Engineer: The target is a tautomerase cis-CaaD-like domain-containing protein from Actinomycetes.

Target sequence: MPFWRIHHPVGAYTDQDKEDFAKAITARYAAEMPAFYCDVFFYEVEKRNAFRGGEAVDNFVRLQVEHIARAIDGKVMQEFIMDMLTETIRPWLDGRGHDWEMSIGEMPAELWRVDGLTPPPFRSPAEKRWMKDNKSSPYDWTETVGLNADGQIVGLVDPRG

Starting binder sequence: GFIDRLNVTDEDDRKTVRDAILDFADEVIKLRDTNDGADFEAILDAMLVALQKIVKVLSEDDFKKAKKVLDSISAAIFAGDDNAGEEYLNR

Structure prediction before any mutation:
Amino acid sequence: MPFWRIHHPVGAYTDQDKEDFAKAITARYAAEMPAFYCDVFFYEVEKRNAFRGGEAVDNFVRLQVEHIARAIDGKVMQEFIMDMLTETIRPWLDGRGHDWEMSIGEMPAELWRVDGLTPPPFRSPAEKRWMKDNKSSPYDWTETVGLNADGQIVGLVDPRG
Amino acid sequence: GFIDRLNVTDEDDRKTVRDAILDFADEVIKLRDTNDGADFEAILDAMLVALQKIVKVLSEDDFKKAKKVLDSISAAIFAGDDNAGEEYLNR
């Protein structure tokens, strides 16, 4: 569900920093979904390959986030989510003296596959097993009574699409 | 009754469906009586539990019918009908 692309200067983060940063991000989602749904990728950028306002920079971190299957509706909820995520990530950003910018794109639930499977509905028996196991596994339609992205009760989901 | 209108012929399966619907009705009564107003999240949880118990013994059409009857039972209980579970099963 959440996919984080973090472009950062070469040398900005040690291997331990990347591990701690990715774990902090994942922890924000893991109460509500399988932890393995959260993907965090770090991309090292050399000074001559990053520009801000037309000027080469070497202290800028850009975070591009995709949220699949759950739109954030309404200004109050959007501000709450943005504030929560901002506070989660600050220790590795302005807490390290980096300039930074983050944006979230939203993607439809229907255009998503995990290991070739349609991800099961929220709070369904199949999703609960994926959370417990922290990995995908085959399921059948009898395990799919749960909630869609709009919070409506659904079931009878075909795992193959 | 309601179960007779489903494509569920096995007697243990029919009992599973009946028990899940009555357990749902009991839970909705408890939720109504322990809150000063509707707790829609808790009612939604009760519906999920009931449907998760019975989905494997229902056809797709019967699943839709079961979802509908649970909505009706919930509405009737909040309107003051403590016997809605049994009444809807007997309709």

Analyst: All structures and binding outcomes discussed here are computed predictions, not measurements.

Engineer: Would you expect the binder replacements D39V and Q52L to destabilise the complex?

Analyst: Yes, it is likely to be greatly destabilised. Binder Gln52, on helix 2, hydrogen-bonds to the backbone of target Arg123 and Val145, while binder Asp39 has no lasting contact. The mutant has no reliable bound arrangement. Leucine's side chain cannot form hydrogen bonds, a plausible cause, though the replacements come together. The starting design remains the parent.

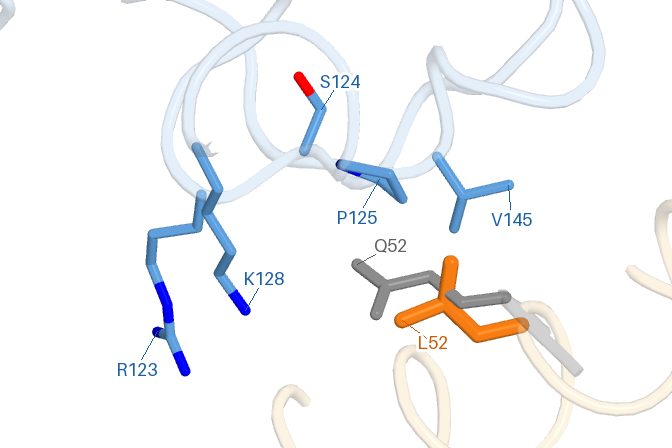
Q52L near target Arg123, Pro125 and Val145, with the old side chain gray, the new one orange and target residues blue. These views use one predicted model apiece and draw its polar contacts as dashes; the description keeps to bonds found in a majority of the models.

Engineer: If L44F and L48A go into the binder, is the complex more or less stable?

Analyst: Much less stable, by prediction. Both binder leucines rest against target Leu147 and Ile153, and Leu48 also reaches target Arg123, Val145 and Gly146. The mutant cannot be placed with confidence. Alanine probably leaves a hollow in this hydrophobic patch, and phenylalanine may crowd it.

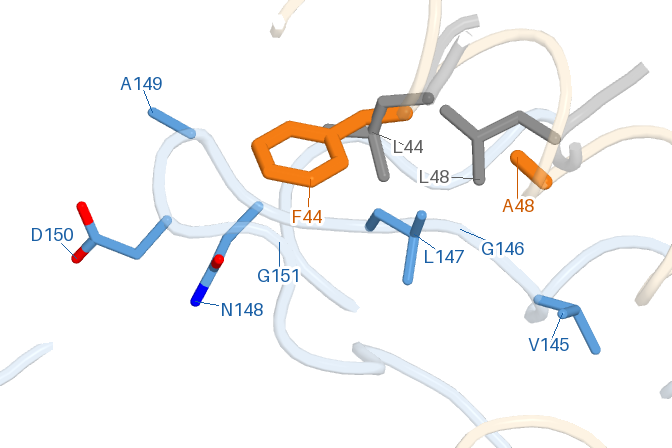
L44F and L48A beside target Val145, Gly146, Leu147 and Gly151.

Engineer: Imagine a mutant differing from the parent only by D45E and L48K. How does its affinity compare?

Analyst: Its predicted affinity is far lower. In the parent, Asp45 forms a salt bridge with target Arg123. Glutamate keeps that charge, but lysine puts a charge where binder Leu48 meets largely nonpolar surface. That seems the costlier change, although there is no trustworthy pose to inspect.

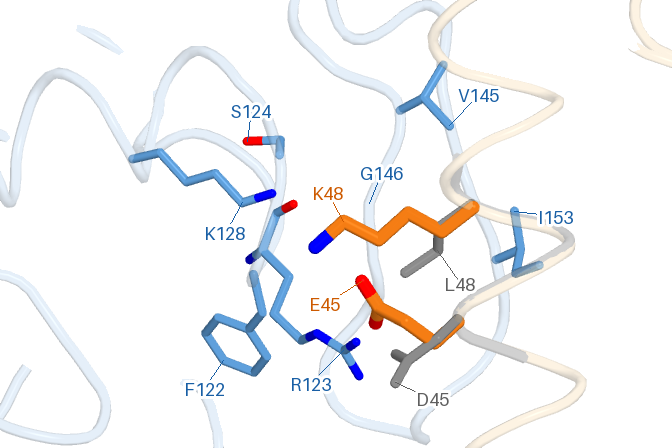
D45E and L48K laid onto the parent's pose, near target Arg123, Val145 and Ile153.

Engineer: Would a mutant with L58E and F63D outcompete the parent for the target?

Analyst: No, it is expected to lose badly. Binder Leu58, in a loop, only grazes target Trp141, but Phe63 on binder helix 3 lies against target Val145, Gly155 and Leu156. No dependable complex emerges, plausibly because a small, charged aspartate cannot cover that surface as a ring does.

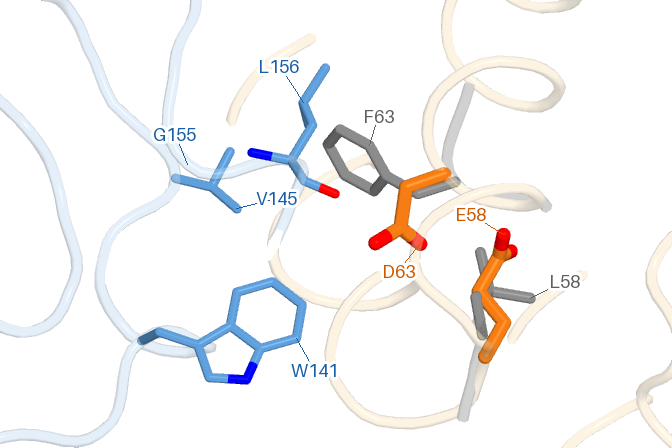
L58E and F63D with target Trp141, Val145, Gly155 and Leu156.

Engineer: Would you expect L44K and F78M to destabilise the complex?

Analyst: No, it is likely stabilised, and this mutant becomes the parent. Binder Lys44 gives up leucine's contact with target Leu147, still leans on Ile153, and adds a hydrogen bond to the target backbone at Gly151. Its nonpolar stem and polar tip seem to suit this spot. Binder position 78 has no persistent contact either way, though M78 cannot be ruled out as a contributor.

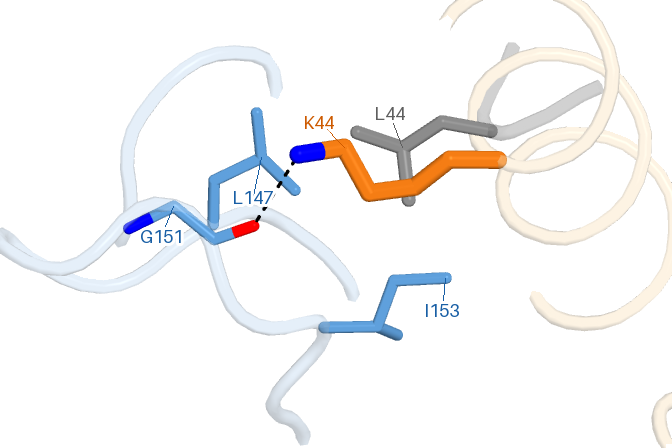
L44K beside target Leu147, Gly151 and Ile153.

Engineer: With L48W and E60V in this new parent, is the complex more or less stable?

Analyst: It is predicted to be far less stable. Binder Leu48 fits against target Arg123, Val145, Gly146 and Ile153, and binder Glu60 touches target Leu156. The mutant finds no convincing placement. Tryptophan may be too bulky for the leucine's space, but valine could share the blame.

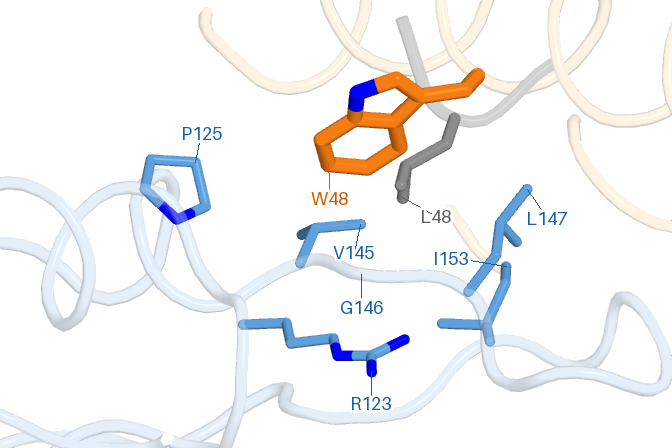
L48W among target Arg123, Val145, Gly146 and Ile153.

Engineer: Suppose only K56L and L58V separate a mutant from the parent. How does affinity compare?

Analyst: Predicted affinity is lower. Binder Lys56 rests on target Thr142, which leucine hardly reaches, and binder position 58 just brushes target Trp141 with either side chain. Binder Lys67 also loses its hydrogen bond to the backbone of target Ile153. Those losses may account for the decline.

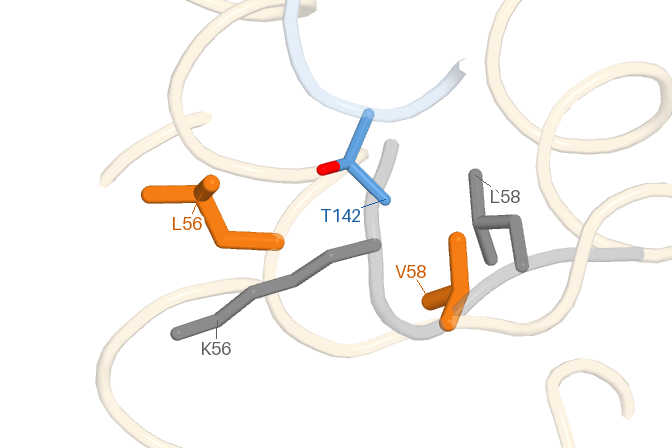
K56L and L58V with target Thr142.

Engineer: Would the E60N and F63L mutant outcompete the parent?

Analyst: No, the prediction is that it loses. Binder Asn60 trades contact with target Leu156 for Val157 and a hydrogen bond to the Asp158 backbone. Binder Leu63 only skims target Leu156, giving up the ring's broad contact. Binder Leu51 gains target Ile153 and Leu156, but binder Lys67 loses its backbone bond. The gains apparently fail to compensate.

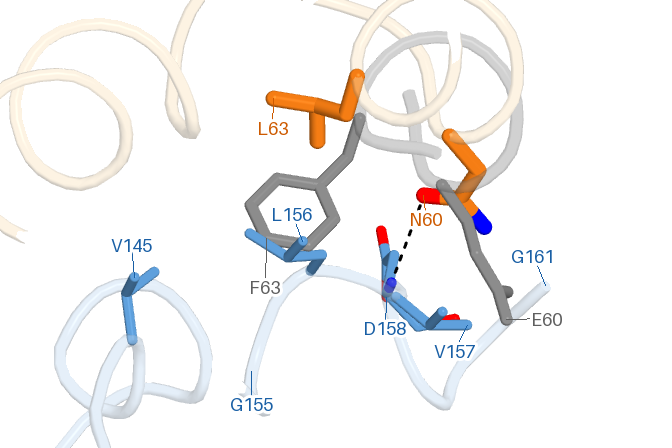
E60N and F63L near target Val145, Leu156, Val157 and Asp158.

Engineer: Should Q52A and E60K destabilise the complex?

Analyst: Yes, it is likely destabilised. Binder Ala52 scarcely meets target Val145 and lacks glutamine's backbone hydrogen bonds and its contact with target Pro125. Binder Lys60 keeps target Leu156 and adds Trp141, so the loss at position 52 looks the likelier cause.

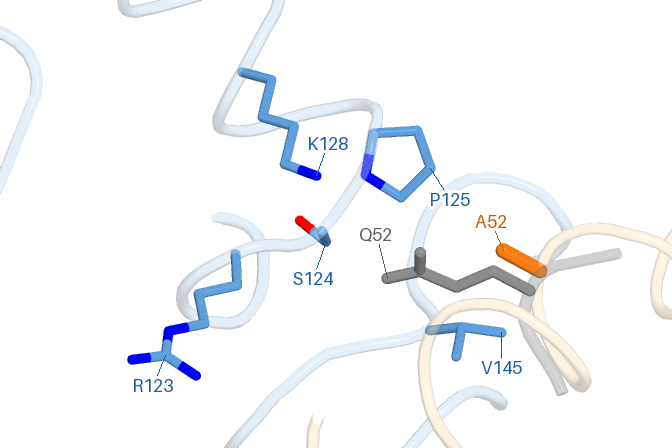
Q52A near target Arg123, Pro125 and Val145.

Engineer: If Q52L and F63Q go in together, is the complex more or less stable?

Analyst: Far less stable, as modelled. The mutant has no well-defined pose. It removes both the binder amide that bonds to the target backbone and the ring covering target Val145, Gly155 and Leu156, and either loss might be enough.

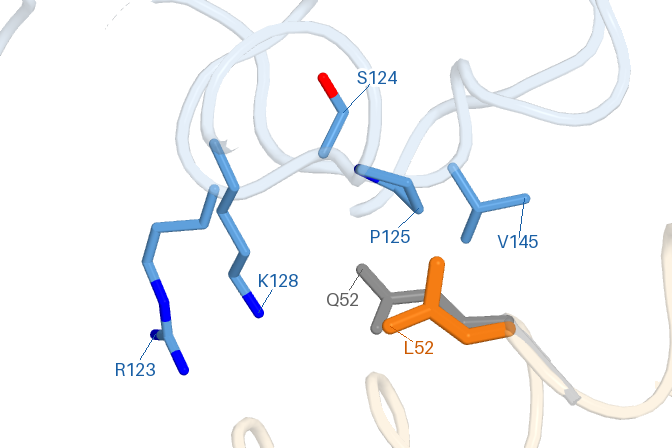
Q52L laid onto the parent's pose, beside target Arg123, Pro125 and Val145.

Engineer: Picture the parent with just D39V and K64I added. How does its affinity compare?

Analyst: Predicted affinity is higher, and both replacements carry forward. Binder Lys64 has no stable contact, whereas Ile64 settles against target Leu156, plausibly extending the hydrophobic interface. Binder Phe63 gains target Trp141, although binder Gln52 loses target Pro125 and binder Lys67 loses its backbone bond. Binder Val39 makes no regular contact, and its presence here suggests Q52L is the problem in the first mutant.

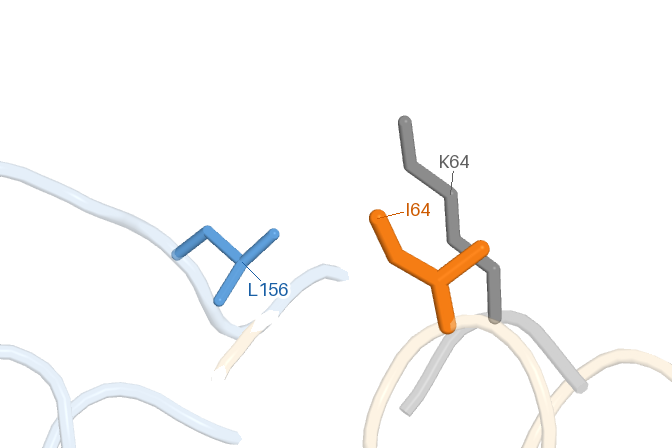
K64I beside target Leu156.

Engineer: Would a mutant with F40K and Q52L outcompete this updated parent?

Analyst: No, it is expected to lose by a wide margin. Binder position 40 has no sustained contact before or after, while Leu52 only grazes target Pro125 and Val145, without glutamine's hydrogen bonds. The binder shifts: its Asp45 loses target Arg123, and its Lys44 leaves target Gly151 and Ile153 for the Ala149 backbone. Hydrogen bonding at position 52 may therefore help hold helix 2 in place.

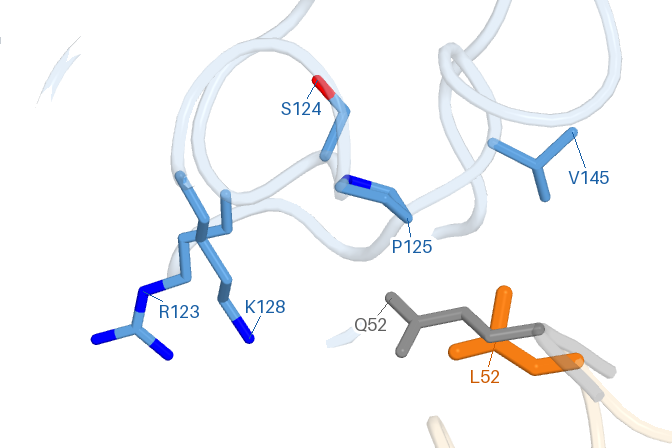
Q52L with target Arg123, Pro125 and Val145.

Engineer: Do you expect L48M and V55Y to destabilise the complex?

Analyst: Yes, the predicted destabilisation is large. Binder Leu48 sits against target Val145, Gly146, Leu147 and Ile153, and binder Val55 against target Trp141, Thr142 and Val145. The mutant yields no credible pose. Tyrosine may overfill valine's space, and flexible methionine may fit less snugly, but their effects cannot be separated.

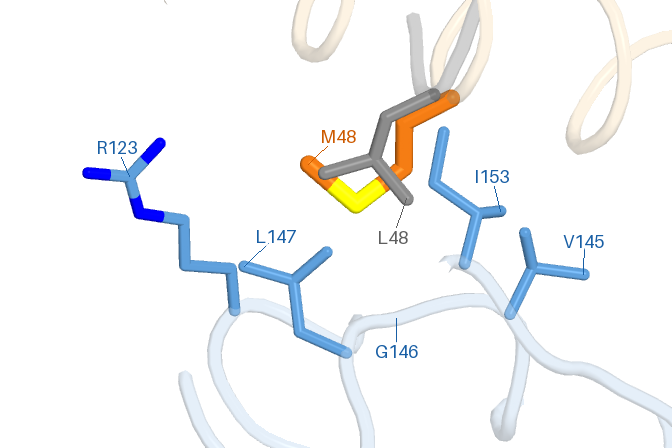
L48M among target Val145, Gly146, Leu147 and Ile153.

Engineer: Would Q52A with M78Y make the complex more or less stable?

Analyst: Much less stable, according to the prediction. Alanine again removes the binder side chain that bonds to the backbone of target Arg123 and Val145, and the mutant's placement is uncertain. Binder Met78 has no consistent contact, so contacts do not explain why this drop exceeds the earlier one with Q52A.

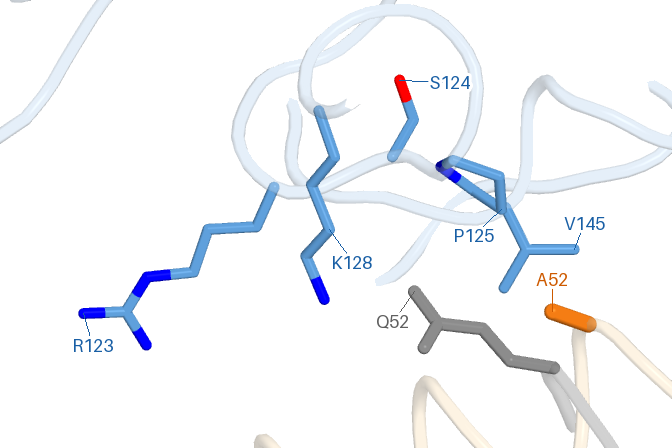
Q52A beside target Arg123, Pro125 and Val145.

Engineer: Imagine the parent changed only by Q52W and E60R. How does affinity compare?

Analyst: Computed affinity is higher, making this the new parent. Binder Trp52 drops the bond to target Arg123, keeps one to the Val145 backbone, and lies against Pro125 and Val145. Unlike leucine or alanine, tryptophan offers a hydrogen-bond donor along with a broad ring. Binder Arg60 retains target Trp141 and Leu156 and adds a salt bridge with Asp158, which glutamate cannot make. Binder Leu51 also gains target Val145. Either replacement, or both, could drive the improvement.

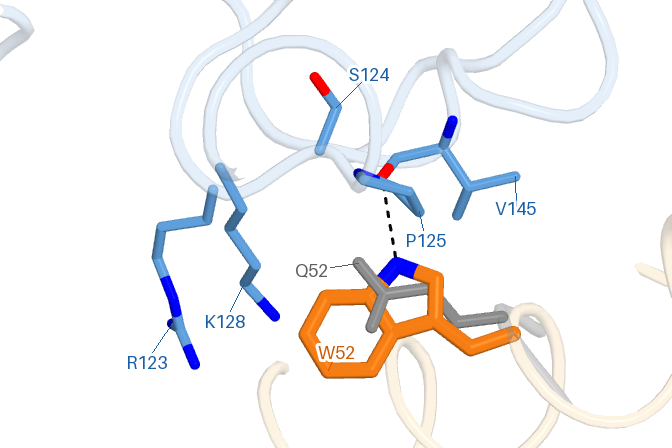
Q52W near target Arg123, Pro125 and Val145.

Engineer: Would the S59I and F63T mutant outcompete that parent?

Analyst: No, it is predicted to fall far behind. Binder position 59 loses its faint touch on target Trp141. Binder Thr63 keeps target Leu156 but gives up Trp141, Val145 and Gly155, and binder Arg60 loses its packing and salt bridge. New contacts from binder Leu51 and Lys67 do not make up for this, suggesting the ring supports this whole region.

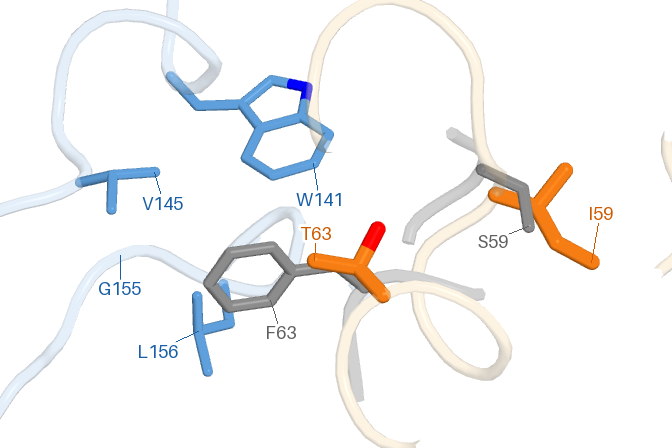
S59I and F63T with target Trp141, Val145, Gly155 and Leu156.

Engineer: Would you expect A46K and R60K to destabilise the complex?

Analyst: Yes, it is likely to be severely destabilised. Binder Lys60 still meets target Trp141 and Leu156 but misses the Asp158 salt bridge, perhaps lacking arginine's reach. The binder shifts, its Asp45 parts from target Arg123, and its Lys44 comes unfavourably near that positive residue. Binder position 46 has no steady contact either way, though its added charge might contribute.

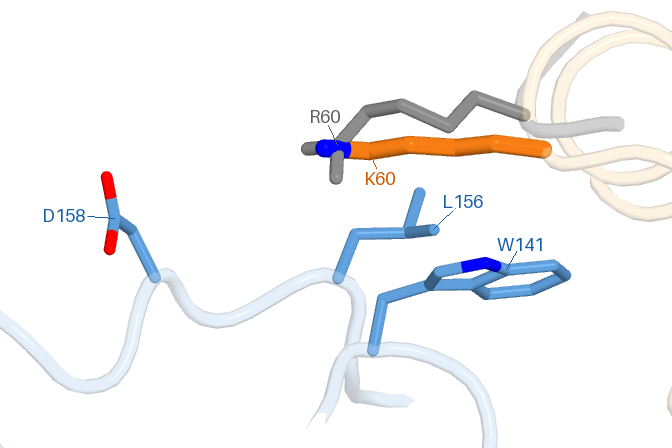
R60K near target Trp141, Leu156 and Asp158.

Engineer: If D45F and K67A go into the binder, is the complex more or less stable?

Analyst: The modelled complex is far less stable. Phenylalanine cannot replace binder Asp45's salt bridge with target Arg123, and alanine probably cannot reach target Ile153 as binder Lys67 does. No reliable pose emerges, and neither loss can be singled out.

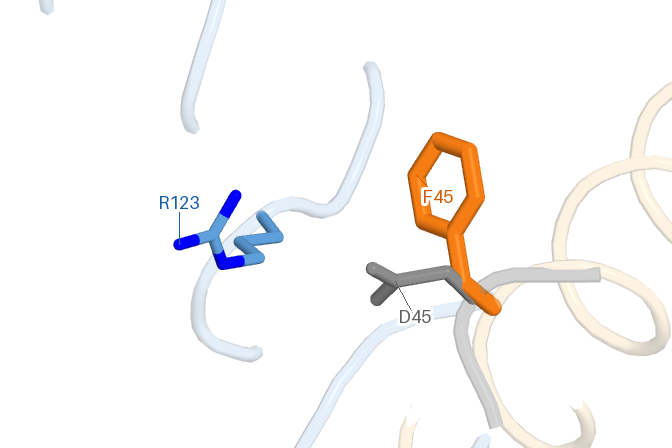
D45F beside target Arg123.

Engineer: Which design comes out best overall?

Analyst: The parent carrying D39V, L44K, Q52W, E60R, K64I and F78M. It is predicted to bind far better than the starting design, with a confidently modelled interface.

Final sequence: GFIDRLNVTDEDDRKTVRDAILDFADEVIKLRDTNDGAVFEAIKDAMLVALWKIVKVLSRDDFIKAKKVLDSISAAIMAGDDNAGEEYLNR

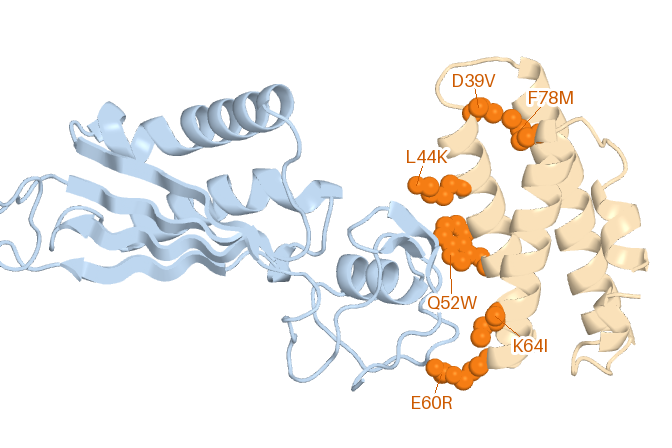
The whole final complex, with the target pale blue, the binder pale orange and side chains that differ from the start as orange spheres.

Engineer: What does this target want from a binder?

Analyst: The predictions favour a closely fitted hydrophobic centre. On binder helix 2, Leu48 covers target Val145, Gly146, Leu147 and Ile153, supported by binder Met47, Leu51 and a compact Val55. Binder position 52 appears to need both packing and a hydrogen bond to the target Val145 backbone, as tryptophan or glutamine provides. On binder helix 3, aromatic Phe63 and nonpolar Ile64 gather around target Leu156.

Around that centre, they favour matched polar partners: binder Asp45 with target Arg123, binder Arg60 with target Asp158, and binder Lys44 with the target Gly151 backbone.

Because the replacements come in pairs, individual preferences remain inferences. Still, the predictions argue against replacing binder Leu48, shrinking Phe63, enlarging Val55, putting leucine or alanine at position 52, or giving up either salt bridge.